An isoleucine on a helix of the dynein axonemal light chain 4-like protein of Myxine glutinosa sat at the center of this binding site, ringed by leucines from a nanobody's CDR3 loop. Every structure and change in binding described here was computed, not measured in the lab.

Target sequence: MAEARDEQRNDDVDIPEDFALVRPPTSMPQEMKKATEELCIIACQKYPSDNELASQFIKEAMDKKFVAPWHVIIGESFSFNITYELQSVFFMFFGGRVAILVWQCL

Starting nanobody: QVQLVESGGGLVQAGGSLRLSCAASGRTSRISPMAWFRQAPGKEREFVAAVKKDGSTEYADSVKGRFTISRDNAKNTVFLQMNSLKPEDTAVYYCAASLLSWGVTEEEYYLYWGQGTQVTVSS

Residues are numbered sequentially along each chain, not by an antibody scheme. The isoleucine was target I42, and the binder's leucines were L99, L100 and L111. Nearby, binder S101 hydrogen-bonded to target E38, while binder W102 and Y109 covered target A35, L39, F57, A61 and K65. Each variant was built on and compared with the baseline, the best design up to that point.

With L99V, W102Y, Y109I and Y112S, the binder was predicted to bind far worse. No reliable complex emerged. The smaller side chains may have loosened binder L99's packing on target I41 and I42 and binder Y109's on target F57 and A61, but no single edit could be blamed.

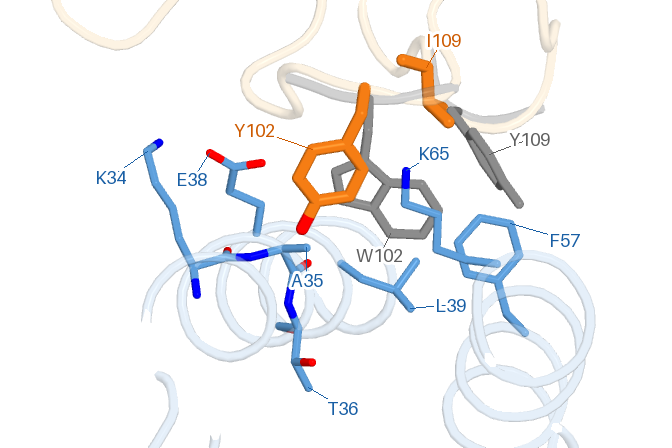
W102Y and Y109I are overlaid on the baseline pose near target A35, L39, F57 and K65, with old side chains gray, new ones orange and target residues blue. These views use one predicted model apiece and draw its polar contacts as dashes; the text follows the consensus of the predictions, so the two can differ.

For predicted binding, the combination of L99F, L100H, W102M and L111D was strongly detrimental. It replaced all the leucines around target I42, and the binder could not be placed with confidence. Polar histidine and charged aspartate are costly to bury against a hydrocarbon side chain, which may have contributed.

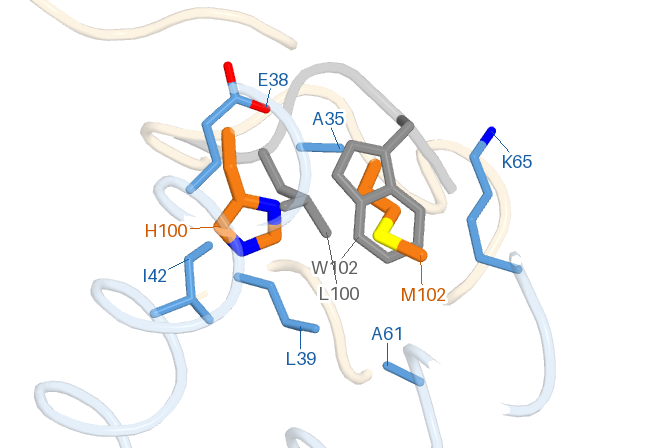
W102M and L100H are overlaid on the baseline pose near target A35, E38, L39 and I42.

Introduced alone, L111F was a large setback for modelled binding. Binder L111 had nestled against target I42, Q45 and K46, whereas the phenylalanine variant had no dependable pose. Both side chains are hydrophobic, so the ring's size or shape was the likely difficulty.

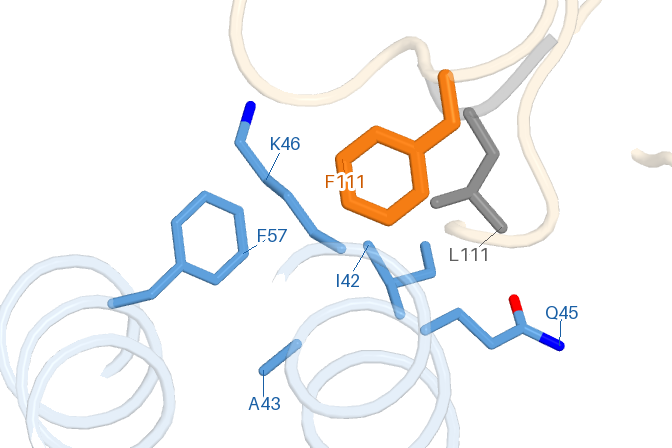
L111F is shown beside target I42, Q45, K46 and F57.

When L111A was made, the binder was expected to bind far worse. Its placement was again uncertain, and a methyl group was probably too short to span target I42, Q45 and K46. Taken with phenylalanine, this suggested a space suited to a medium-sized aliphatic side chain.

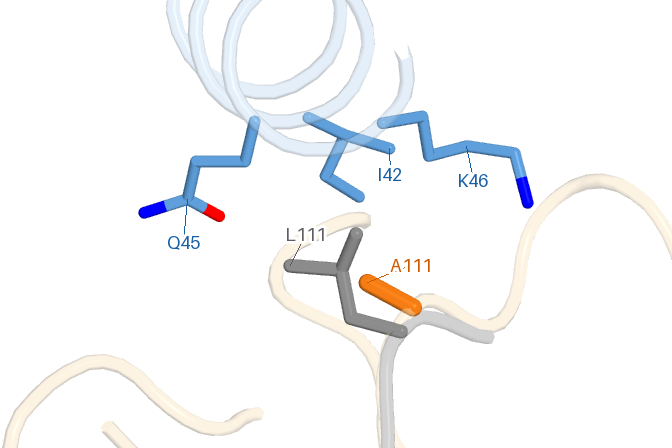
L111A is shown beside target I42, Q45 and K46.

Together, S98T, S101D, W102Y and Y109G were highly detrimental to computed binding. Without a trustworthy complex, the reasons could only be inferred. Aspartate put a negative charge where serine had hydrogen-bonded to the acidic target E38, and glycine removed the ring that had rested on target F57 and A61.

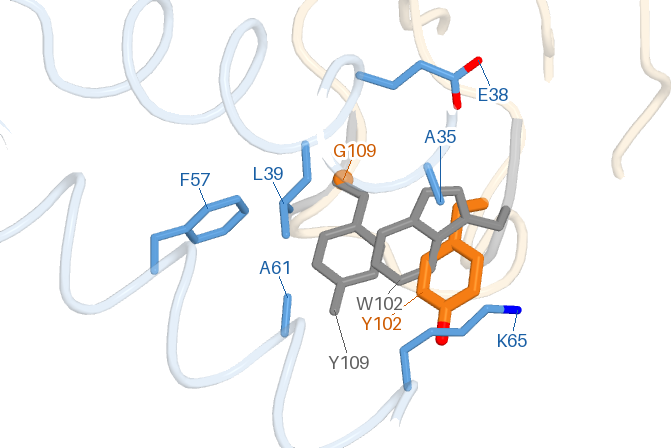
W102Y and Y109G are overlaid on the baseline pose near target A35, F57, A61 and K65.

In this binder, Y110F was a setback for predicted binding. The tyrosine had only grazed target K46, yet removing its hydroxyl left the pose unresolved. So faint a contact did not explain the result.

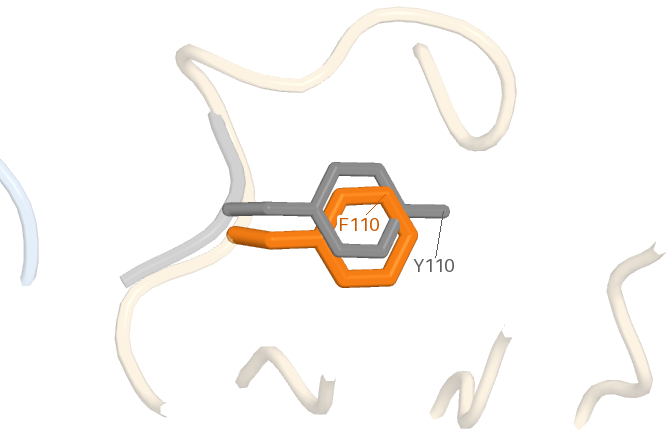
Y110F is shown with no target residue close enough to draw.

With S29G, L99I, W102Y and G103L, the binder was predicted to bind better, and this variant became the baseline. Binder I99 kept the packing on target I41 and I42. Binder Y102 still lay against target A35 and K65, but lacked tryptophan's hydrogen bond to the A35 backbone and its contacts with L39 and A61. Meanwhile binder Y109 gained packing on target L39, and binder S101 on target K34, so the smaller ring may have let its neighbors settle in. Binder positions 29 and 103 made no lasting target contact before or after, and this variant alone could not apportion the credit.

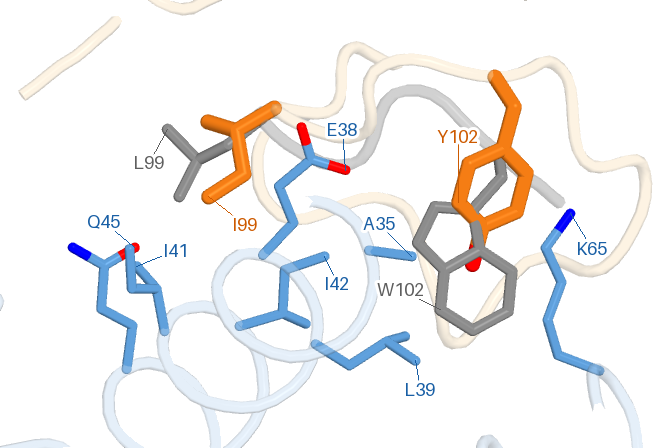
W102Y and L99I are shown among target A35, L39, I41, I42 and K65.

For modelled binding, Y102H was strongly detrimental. Histidine packed on target A35 and K65 just as tyrosine had, but the adjacent binder S101 lost its contact with target K34 and a hydrogen bond to target E38. An edit can preserve its own contacts and still disturb a neighbor's, which may have been the cost here.

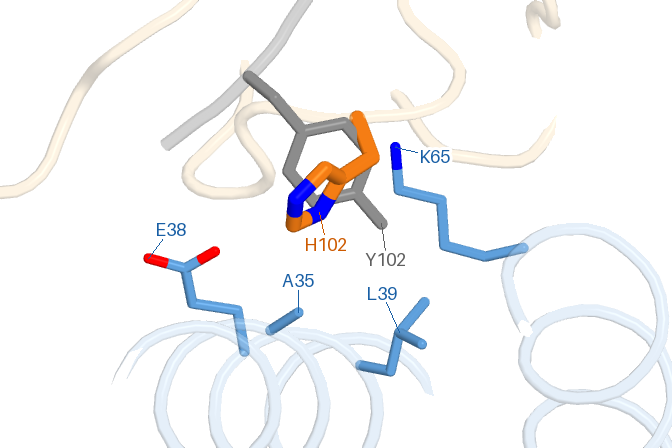
Y102H is shown beside target A35, E38, L39 and K65.

Introduced into the baseline, S98G was a major setback for expected binding. The serine had merely brushed target I42, yet the glycine variant could not be reliably positioned. Glycine frees the backbone, so it may have loosened the start of CDR3.

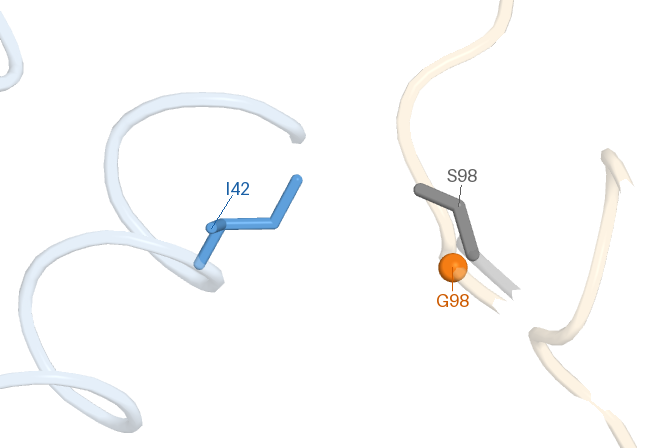
S98G is shown beside target I42.

When K52L, E58D, Y102W and E106D were made, the binder was predicted to bind worse. Tryptophan regained its hydrogen bond to the target A35 backbone and its packing on target L39 and A61. Binder D106 formed a salt bridge with target K64, which E106 had scarcely reached, and binder L103 met target A61. Against these gains, binder S101 lost target K34, while the CDR2 positions 52 and 58 remained without steady contacts. Added contacts did not guarantee a better design.

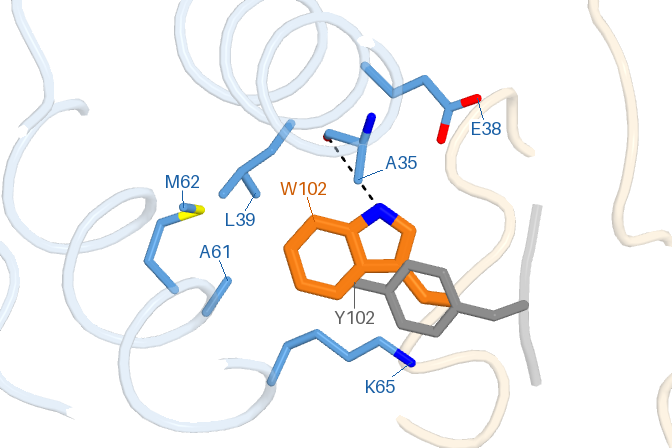
Y102W is shown among target A35, L39, A61 and K65.

For computed binding, L100G was detrimental. Leucine had packed across target E38, L39 and I42, whereas glycine only skimmed E38 and I42, and binder S101 also lost target K34. Removing the side chain probably left this hydrophobic surface poorly covered.

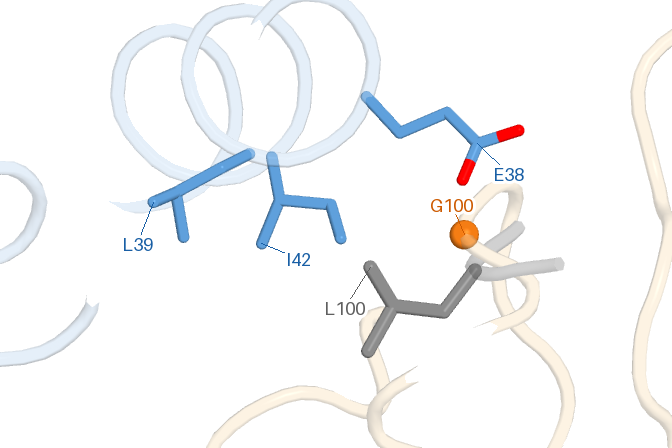
L100G is shown beside target E38, L39 and I42.

Introduced into CDR1, S32N was an improvement for predicted binding and was carried into the baseline. Neither serine nor asparagine touched the target consistently, so direct contacts offered no explanation. An effect on loop shape was possible.

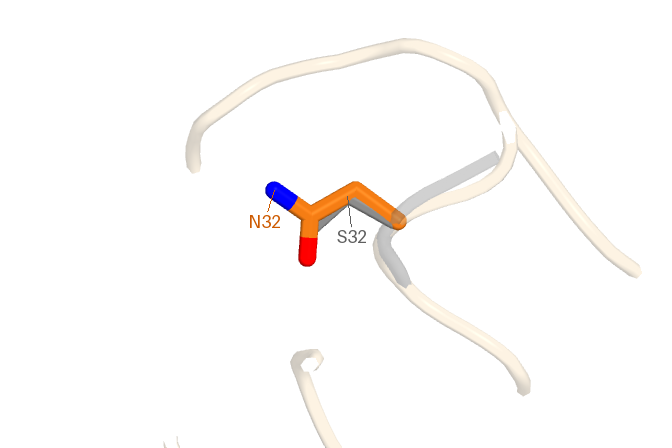
S32N is shown with the old binder overlaid on the new pose and no target residue close enough to draw.

With K52L alone, the binder was expected to bind worse. This CDR2 position had no stable target contact with either side chain, which left the cause unclear.

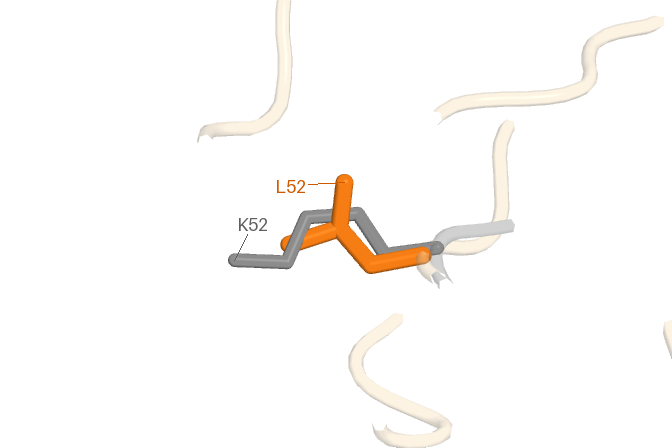
K52L is shown with no target residue near enough to include.

As a group, R27K, G29F, Y109K and Y112F were severely detrimental to modelled binding, and no credible pose remained. In the baseline, binder R27 in CDR1 hydrogen-bonded to the backbone of target I15 and lay along P16 and E17 of the same loop. Lysine may have reproduced that poorly. At binder position 109, it also put a charge in place of the ring covering target L39, F57 and A61, another plausible cost.

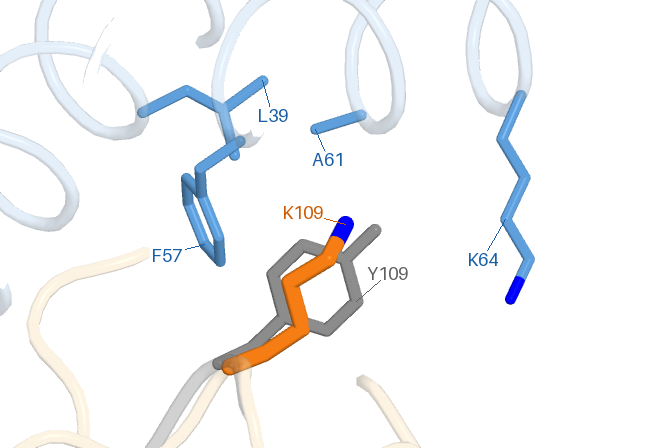
Y109K is overlaid on the baseline pose near target L39, F57, A61 and K64.

Introduced together, R27P, S98R, I99M and L100F were a large setback for computed binding. The resulting complex was too uncertain to interpret. Proline could not supply arginine's hydrogen bond to the target loop, and the longer or bulkier CDR3 side chains may have crowded target I41 and I42.

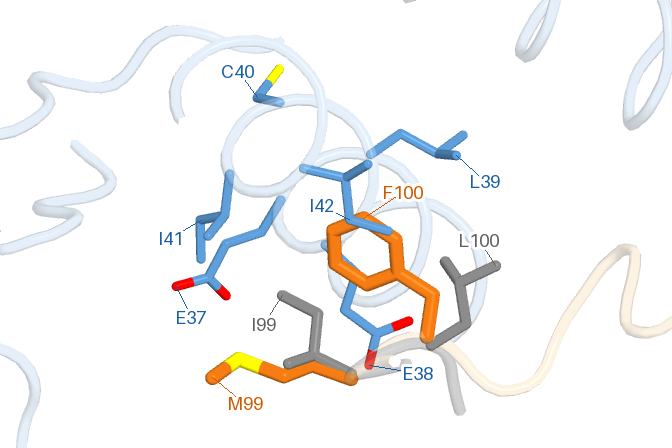
L100F and I99M are overlaid on the baseline pose near target E38, L39, I41 and I42.

When Y102W was made by itself, the binder was predicted to bind far worse. Tryptophan again hydrogen-bonded to the target A35 backbone and reached target L39 and A61, and binder Y109 gained a hydrogen bond to target K64. However, binder S101, E108 and Y109 lost their packing on target K34, F57 and L39, respectively. This isolated a preference for tyrosine in this baseline, possibly because the larger ring made its contacts at the expense of the rest of the loop.

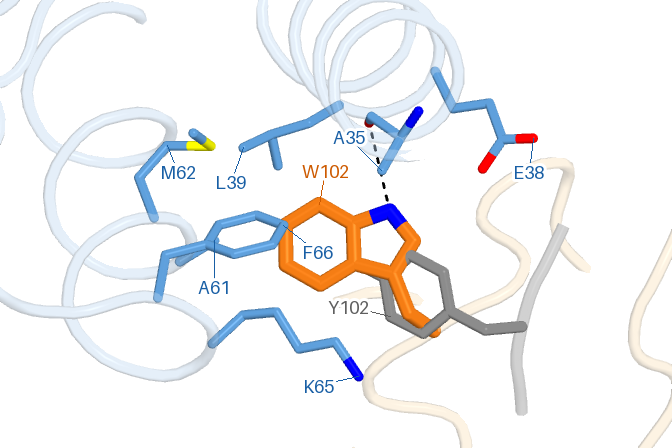
Y102W is shown among target A35, L39, A61, K65 and F66.

For expected binding, the set of L100P, S101G, Y109L and Y112W was strongly detrimental, with no convincing placement on the target. Adjacent proline and glycine could have reshaped the stretch that hydrogen-bonded to target E38, while leucine may have covered target L39, F57 and A61 less fully than tyrosine.

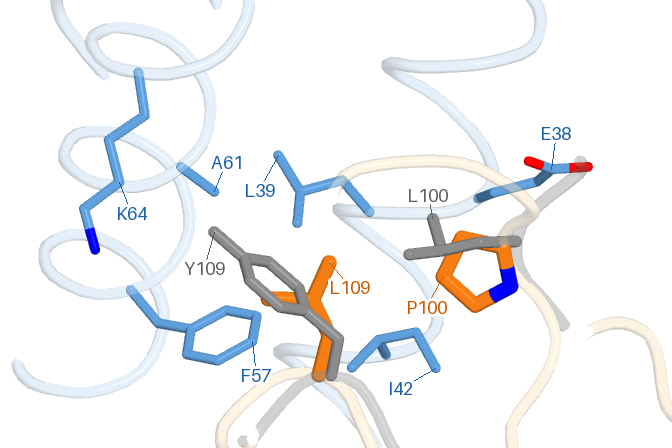
Y109L and L100P are overlaid on the baseline pose near target E38, L39, I42 and F57.

The best design overall carried S29G, S32N, L99I, W102Y and G103L. It was predicted to bind far better than the starting nanobody, with moderate confidence in its modelled interface.

Final nanobody: QVQLVESGGGLVQAGGSLRLSCAASGRTGRINPMAWFRQAPGKEREFVAAVKKDGSTEYADSVKGRFTISRDNAKNTVFLQMNSLKPEDTAVYYCAASILSYLVTEEEYYLYWGQGTQVTVSS

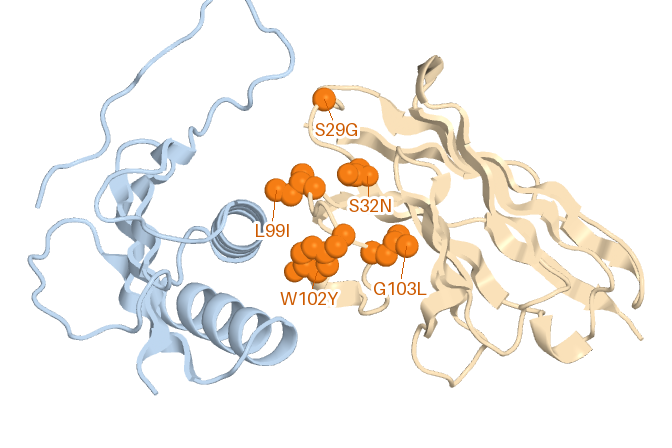
The whole final complex is shown with the target pale blue, the binder pale orange and the side chains that differ from the start as orange spheres.

Against this target, the predictions favored medium-sized aliphatic side chains around target I42, supplied by binder I99, L100 and L111. They favored tyrosine over both histidine and tryptophan at binder position 102, against target A35 and K65, and asparagine at position 32 for reasons the contacts did not reveal.

Other positions supported the interface but were never edited alone. Small, polar binder S101 hydrogen-bonded to target E38, aromatic binder Y109 covered target L39, F57 and A61, and binder R27 met the target loop from I15 to E17. Acidic binder E106 paired with target K64, and binder E108 made a backbone hydrogen bond to target K46.

The predictions disfavored glycine at binder positions 98 and 100, alanine or phenylalanine at 111, and even Y110F and K52L, where target contact was faint or absent. Above all, they appeared to favor a CDR3 that fitted as a whole over extra contacts from any one residue.